# A nanobody against the helical face of a DUF4911 protein

A tyrosine on one of the target's helices sits where the nanobody's CDR1 and CDR3 loops meet, offering both a ring to lean on and a hydroxyl for hydrogen bonds. The target is a DUF4911 domain-containing protein from a Deltaproteobacteria bacterium. All structures and outcomes here are computed predictions, and real binding may differ.

Target sequence: MTKDPTSNKNHPPREIWVLCKVPREEIFYMRYNLEAYEGVGIPTTLPGREGLVKVITTEEQRKELEEILIAFADDISLEIIEWGAND

Starting nanobody: QVQLVESGGGLVQAGGSLRLSCAASGYISSIDLIGWFRQAPGKEREGVAAMSWNGDITLYADSVKGRFTISRDKGKNTVYLQMDSLKPEDTATYYCAAWERLGRFSYSLHWGQGTQVTVSS

In silico complex, binder last:
Amino acid sequence: MTKDPTSNKNHPPREIWVLCKVPREEIFYMRYNLEAYEGVGIPTTLPGREGLVKVITTEEQRKELEEILIAFADDISLEIIEWGAND
Amino acid sequence: QVQLVESGGGLVQAGGSLRLSCAASGYISSIDLIGWFRQAPGKEREGVAAMSWNGDITLYADSVKGRFTISRDKGKNTVYLQMDSLKPEDTATYYCAAWERLGRFSYSLHWGQGTQVTVSS
Repeated sequence: MTKDPTSNKNHPPREIWVLCKVPREEIFYMRYNLEAYEGVGIPTTLPGREGLVKVITTEEQRKELEEILIAFADDISLEIIEWGAND
Repeated sequence: QVQLVESGGGLVQAGGSLRLSCAASGYISSIDLIGWFRQAPGKEREGVAAMSWNGDITLYADSVKGRFTISRDKGKNTVYLQMDSLKPEDTATYYCAAWERLGRFSYSLHWGQGTQVTVSS
């Protein structure tokens, strides 16, 4: 193991997530559109909760993803519930 | 406009298979996603499977992954749902649906009339 105690200054891309509520009939279209945006967000359905989608992204991509989700909310009943991180 | 006509429904025993067909006609040049929903009595309509018109993306509900396969016949505007290992819980009216893109995230959803699938135990 090689250690470098002075190399801890960088903050690697931190994984974050956003929880969205989306009508069941809109989920496939949301997933389809997000897959067209390589690397901006990975939608994950939540077991046992109808209409909840967690989108996994990074701190660097948060603003782009948020703009896309706001654009979705103009056209479908998408509600951003909360943002979070794996701490 | 867009017309969607489903066929292939019927009565089948648990563990059996059925293949549903959806013939799309009319103004289909703006369809970018096509697929299947189902609705059982007393339940909300739910998505089952969908695919992009060009075939690059396929989506499945978790409850049907590994058992159902969506596909499209090139040269015909027909989409298929192969349903294997059927369970009584799959009993529902199955609807073909097509998403017509109107803008960046704006669409119009078109529905067929539905075909009944009944899976006996």

Numbering runs sequentially along each chain and follows no antibody scheme. The tyrosine is target Y29, surrounded by binder D32, L33, W99, R101 and Y107. Each step changes the parent, meaning the best binder so far.

## CDR2 and CDR3 across the aromatic face

Step 1 is A to Y at position 50, and the predicted call is far worse. In the parent, this CDR2 alanine rests against target F28. With tyrosine, no reliable complex emerges, probably because a ring cannot fit where a methyl group sat.

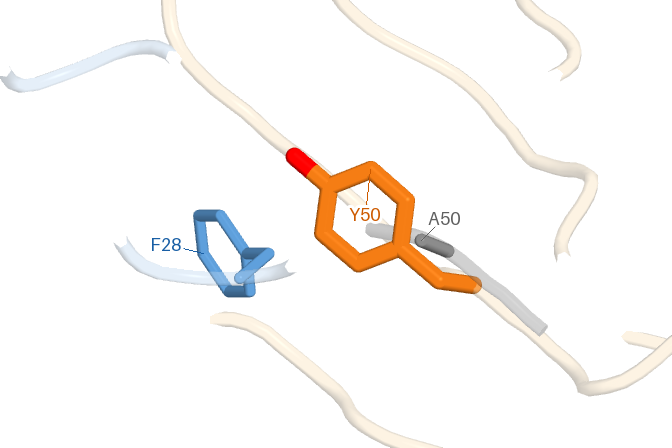
A to Y at position 50 beside target F28, with the old side chain gray, the new one orange and the target blue. Throughout, dashed lines are the polar contacts of just the one model drawn; a bond that most other predictions lack is treated as absent in the text.

In step 2, the binder bearing L to I at position 33, L to I at 59 and F to L at 105 is predicted to stick far worse than the parent. Binder L33 normally covers target Y29 and Y32, and binder L59 spans target F28, R31 and Y32. In CDR3, F105 nestles among target N33, Y37, I68, A71 and F72. The variant cannot be placed with confidence although all three positions stay hydrophobic, which suggests that shape matters too.

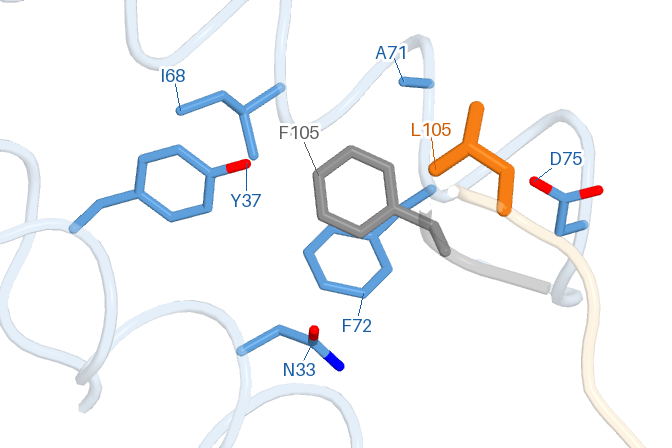
F to L at position 105, overlaid on the parent's pose, with target N33, Y37, I68, A71, F72 and D75.

Step 3 combines L to R at position 59, R to N at 101 and F to N at 105, and is expected to hurt binding badly. Two hydrophobic contact residues turn polar, and the arginine that hydrogen-bonds to target Y29 and N33 gives way to a shorter side chain. The binding mode becomes uncertain, and no single change can be blamed.

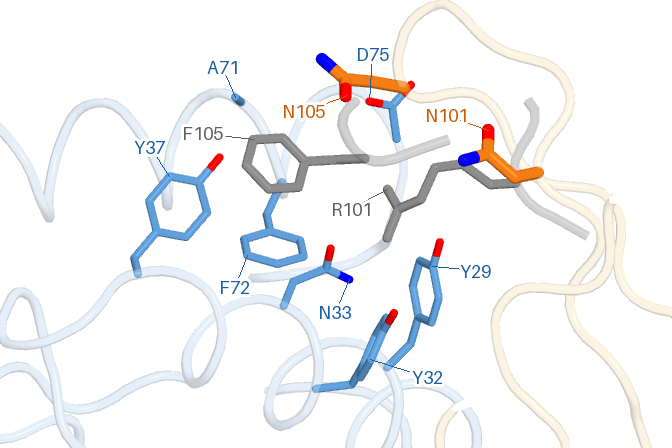
F to N at position 105 and R to N at 101, overlaid on the parent's pose, near target Y29, N33, Y37 and F72.

For step 4, L to R at position 102, the computed call is no real difference. Neither side chain keeps a steady hold on the target, which likely explains why this CDR3 position tolerates a charge. The leucine stays.

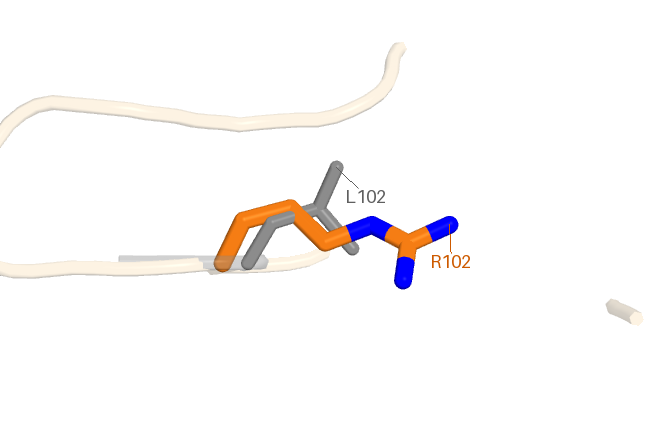
L to R at position 102, with no target residue near enough to draw.

Step 5's binder, with D to I at position 32, A to L at 50 and L to D at 59, is modelled as sticking far worse, and has no convincing placement. Isoleucine cannot make the aspartate's hydrogen bond to target Y29. Leucine may also crowd target F28, while the new aspartate puts a charge where a hydrophobic side chain met aromatic rings.

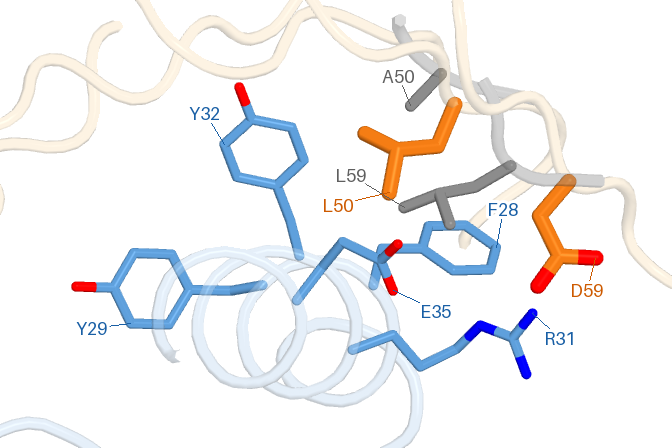
L to D at position 59 and A to L at 50, with target F28, Y29, R31, Y32 and E35.

In step 6, L to I at position 59, R to I at 104 and F to W at 105 together hurt predicted binding. Binder I59 and W105 reach the same target residues as their predecessors, and position 104 loses only a glancing touch on target N33 and I68. The contacts do not clearly explain the decline.

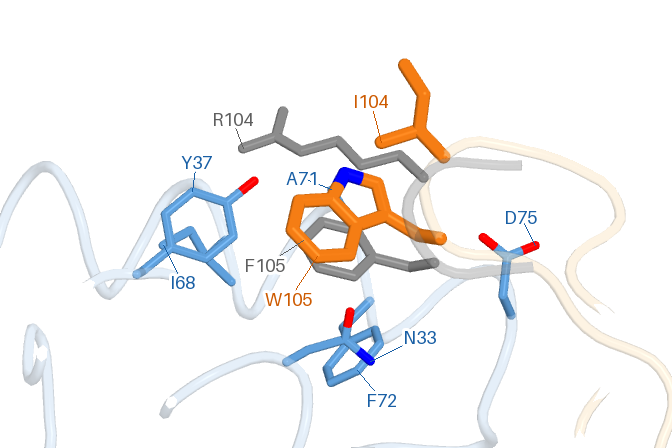
F to W at position 105 and R to I at 104, near target N33, Y37, I68 and F72.

Step 7 is R to M at position 101, and the predicted call is about even. Methionine gives up the hydrogen bonds to target Y29 and N33 and only grazes Y29. Binder D32 gains a hydrogen bond to target Y32, which may compensate. The starting design is still the parent.

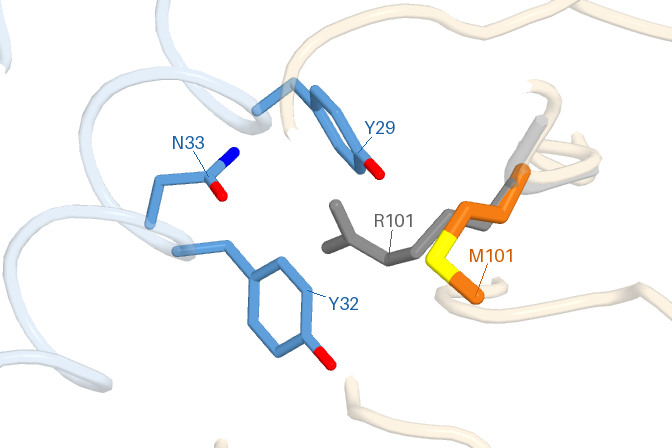
R to M at position 101, with target Y29, Y32 and N33.

In step 8, the binder bearing S to L at position 52 is predicted to stick better, and becomes the parent. Either CDR2 residue lies against target Y32, but contacts shift elsewhere. Binder D32, Y107 and W111 gain packing against target Y29, E26 and E25 respectively, while binder L33 and L59 leave target Y32. The benefit may come from this reseating as much as from the larger side chain.

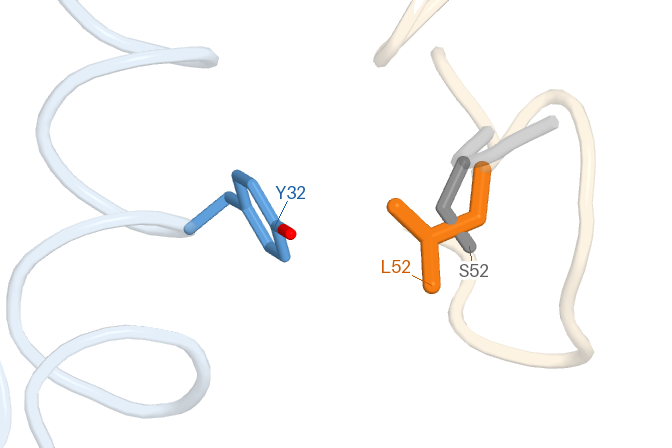
S to L at position 52, with target Y32.

## The surroundings of target Y29

Step 9 brings I to F at position 57, W to R at 99 and R to F at 101, which sharply hurt modelled binding. In the parent, I57 touches target Y32, W99 lies against target F28 and Y29, and R101 hydrogen-bonds to target Y29 and N33. No dependable complex results. A charge against the aromatic pair is one possible cause.

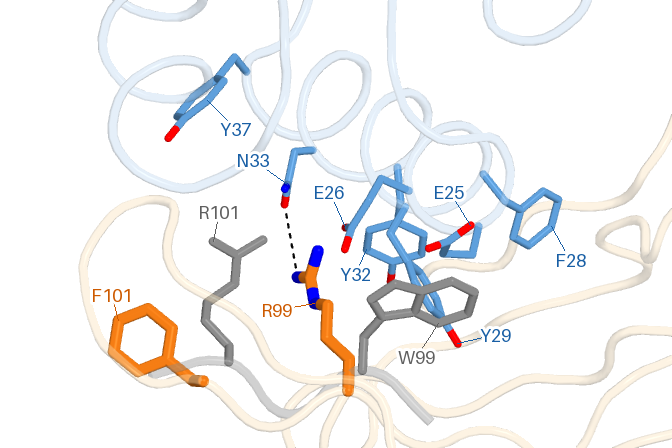
W to R at position 99 and R to F at 101, near target F28, Y29, N33 and Y37.

For step 10, W to Y at position 99, the computed call is far worse. The smaller ring keeps target Y29 but no longer reaches F28. Binder E44 also loses its salt bridge to target R24, and binder D32 and Y107 lose their recently gained packing. In this parent, tryptophan seems to steady the wider interface.

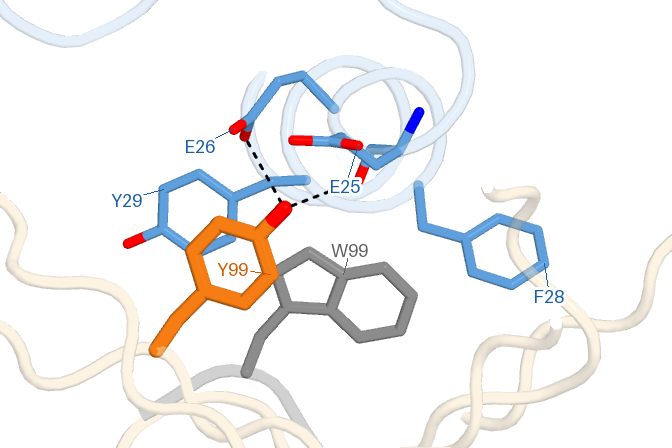
W to Y at position 99, with target E25, E26, F28 and Y29.

Step 11's binder, bearing Y to N at position 107, is expected to stick better than the parent, and the change is kept. Asparagine preserves the hydrogen bond to target E26 and the contact with Y29, while letting go of I76. Binder W99 gains a hydrogen bond to the backbone of target E25, and binder L33 and L59 return to target Y32. Although binder R101 leaves target Y37 and binder R104 loses a salt bridge to target E38, the smaller residue may let CDR3 settle more comfortably.

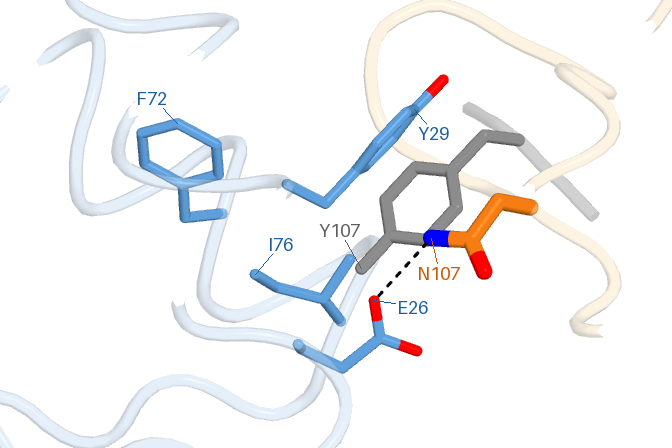
Y to N at position 107, with target E26, Y29, F72 and I76.

In step 12, L to Y at position 52, L to H at 59 and S to V at 106 are predicted to hurt binding severely, leaving the docking unresolved. Rings replace both leucines beside target Y32, and valine lacks the hydroxyl that serine offers to target D75. Any of these could be responsible.

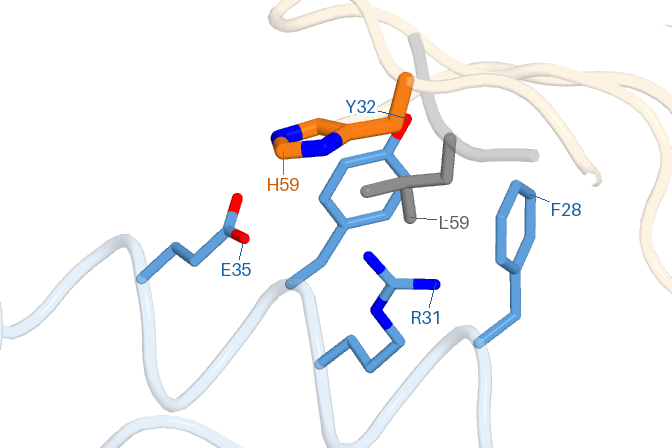
L to H at position 59, with target F28, R31, Y32 and E35.

Step 13 repeats W to Y at position 99, now alongside binder N107, and the predicted call is no real difference. Tyrosine again loses target F28, but it retains the hydrogen bond to the backbone of target E25, which the earlier parent lacked. That bond may cushion the loss. The two parents differ only at position 107, so one residue can alter what another change costs. The parent keeps W99.

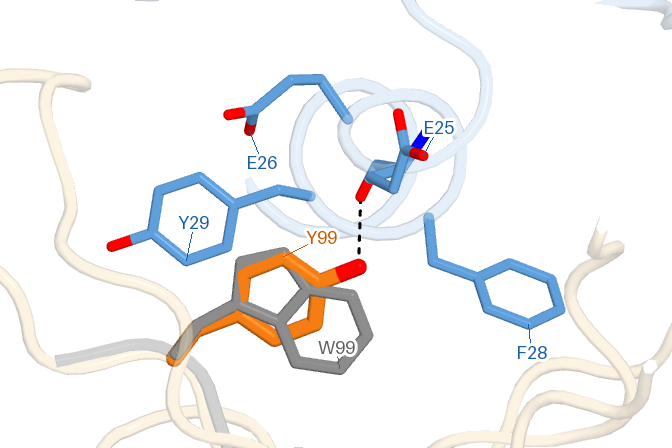
W to Y at position 99, beside target E25, E26, F28 and Y29.

## The acidic rim and the aromatic centre

In step 14, the binder bearing R to P at position 104 is modelled as sticking far worse, with no trustworthy placement. In this parent, the arginine forms a salt bridge with target E67, hydrogen-bonds to Y37 and touches A71. Proline cannot supply those polar bonds and may also distort CDR3.

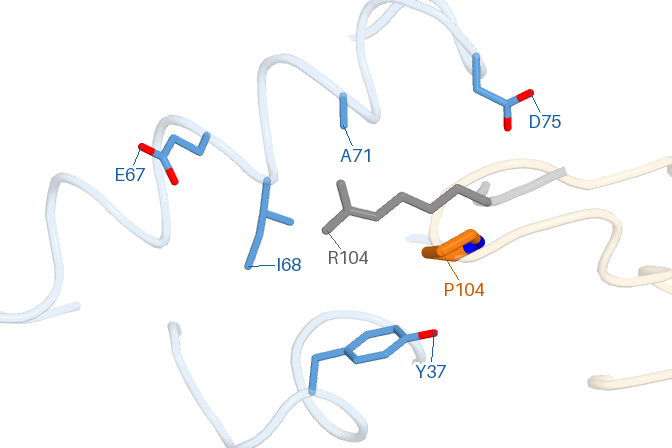
R to P at position 104, with target Y37, E67, I68, A71 and D75.

Step 15 combines L to S at position 52, I to V at 57 and L to I at 109, which help predicted binding and all carry forward. The restored serine still meets target Y32, the valine reaches target E35 as well as Y32, and the isoleucine stays against target E25. These small differences single out no cause, but leucine at 52 is evidently dispensable in this combination.

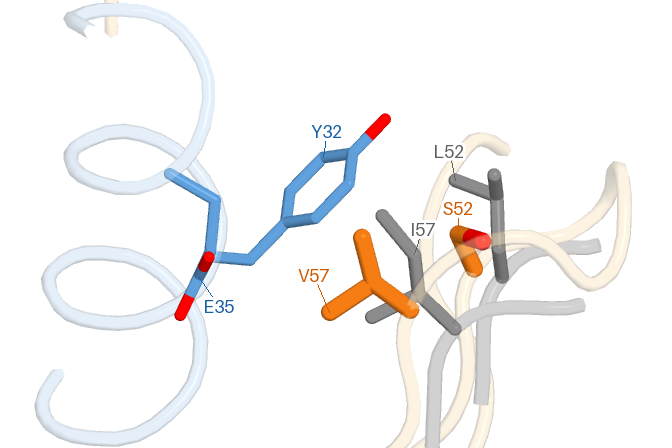
I to V at position 57 and L to S at 52, with target Y32 and E35.

For step 16, W to Y at position 99, N to K at 107 and I to E at 109, the computed call is worse. Lysine forms a salt bridge with target E26, but the new glutamate sits near target E25 and E26, where repulsion is likely. Tyrosine loses target F28 and the bond to the E25 backbone, and binder D32 trades its hold on target Y29 for a hydrogen bond to Y32. New framework contacts with target R24 and E25 apparently fail to compensate.

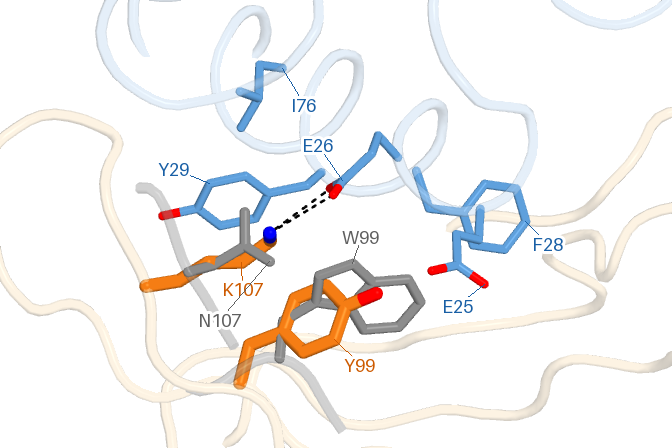
W to Y at position 99 and N to K at 107, with target E25, E26, F28, Y29 and I76.

Step 17's binder, with D to Y at position 32, is expected to stick far worse than the parent. The CDR1 aspartate fits against target Y29 and Y32 and hydrogen-bonds to the former. The variant has no clear binding mode, perhaps because another ring is too bulky there.

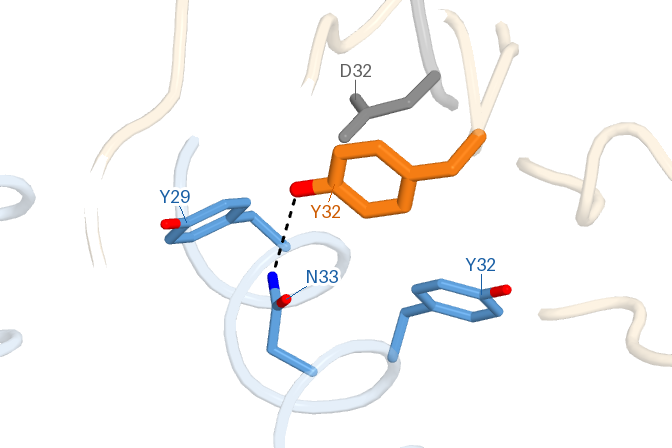
D to Y at binder position 32, with target Y29, Y32 and N33.

In step 18, W to N at position 99, R to I at 101 and F to M at 105 greatly hurt predicted binding, and no credible complex forms. The binder gives up its ring against target F28 and Y29 and its ring beside target Y37 and F72. Since position 101 tolerates methionine in an earlier parent, the aromatic losses are the likelier cause, though neither is isolated.

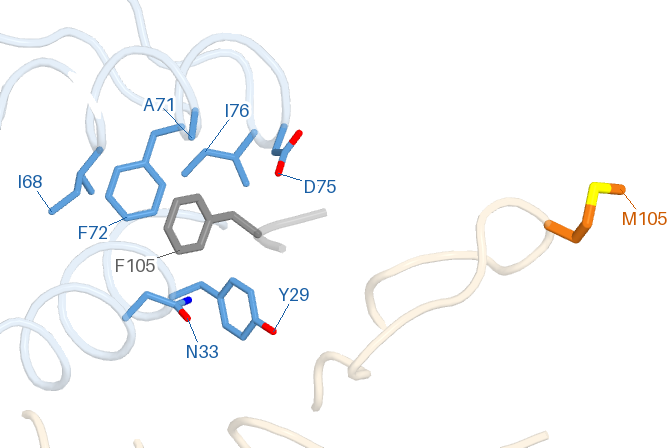
F to M at position 105, overlaid on the parent's pose, near target N33, I68, A71, F72 and D75.

## The whole interface

The best design comes from step 15 and is predicted to bind far better than the start. It carries I to V at position 57, Y to N at 107 and L to I at 109, and its interface is modelled with confidence.

Final nanobody: QVQLVESGGGLVQAGGSLRLSCAASGYISSIDLIGWFRQAPGKEREGVAAMSWNGDVTLYADSVKGRFTISRDKGKNTVYLQMDSLKPEDTATYYCAAWERLGRFSNSIHWGQGTQVTVSS

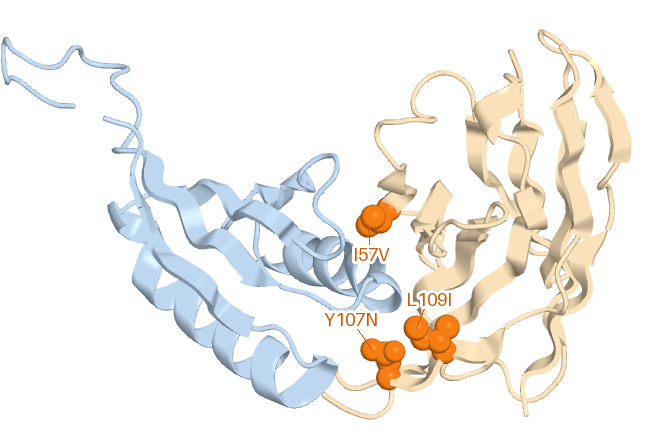
The final complex, with the target pale blue, the binder pale orange and side chains that differ from the start as orange spheres.

The predictions favor a close fit over target F28, Y29 and Y32. On the binder, that means a short hydrogen-bonding D32, a tiny A50, aliphatic L33, V57 and L59, and an aromatic at 99, most reliably tryptophan. Binder F105 fills the neighboring pocket, although it and L59 are only ever changed in combination.

Along the acidic rim, they favor binder R104 facing target E67, S106 bonding to target D75, a compact polar N107 at target E26 and an uncharged I109 at target E25. Binder positions 101 and 102 appear more forgiving. The models argue against bulky rings at 32 or 50, proline at 104, an acid at 109, and combinations that strip the aromatic side chains from 99 or 105.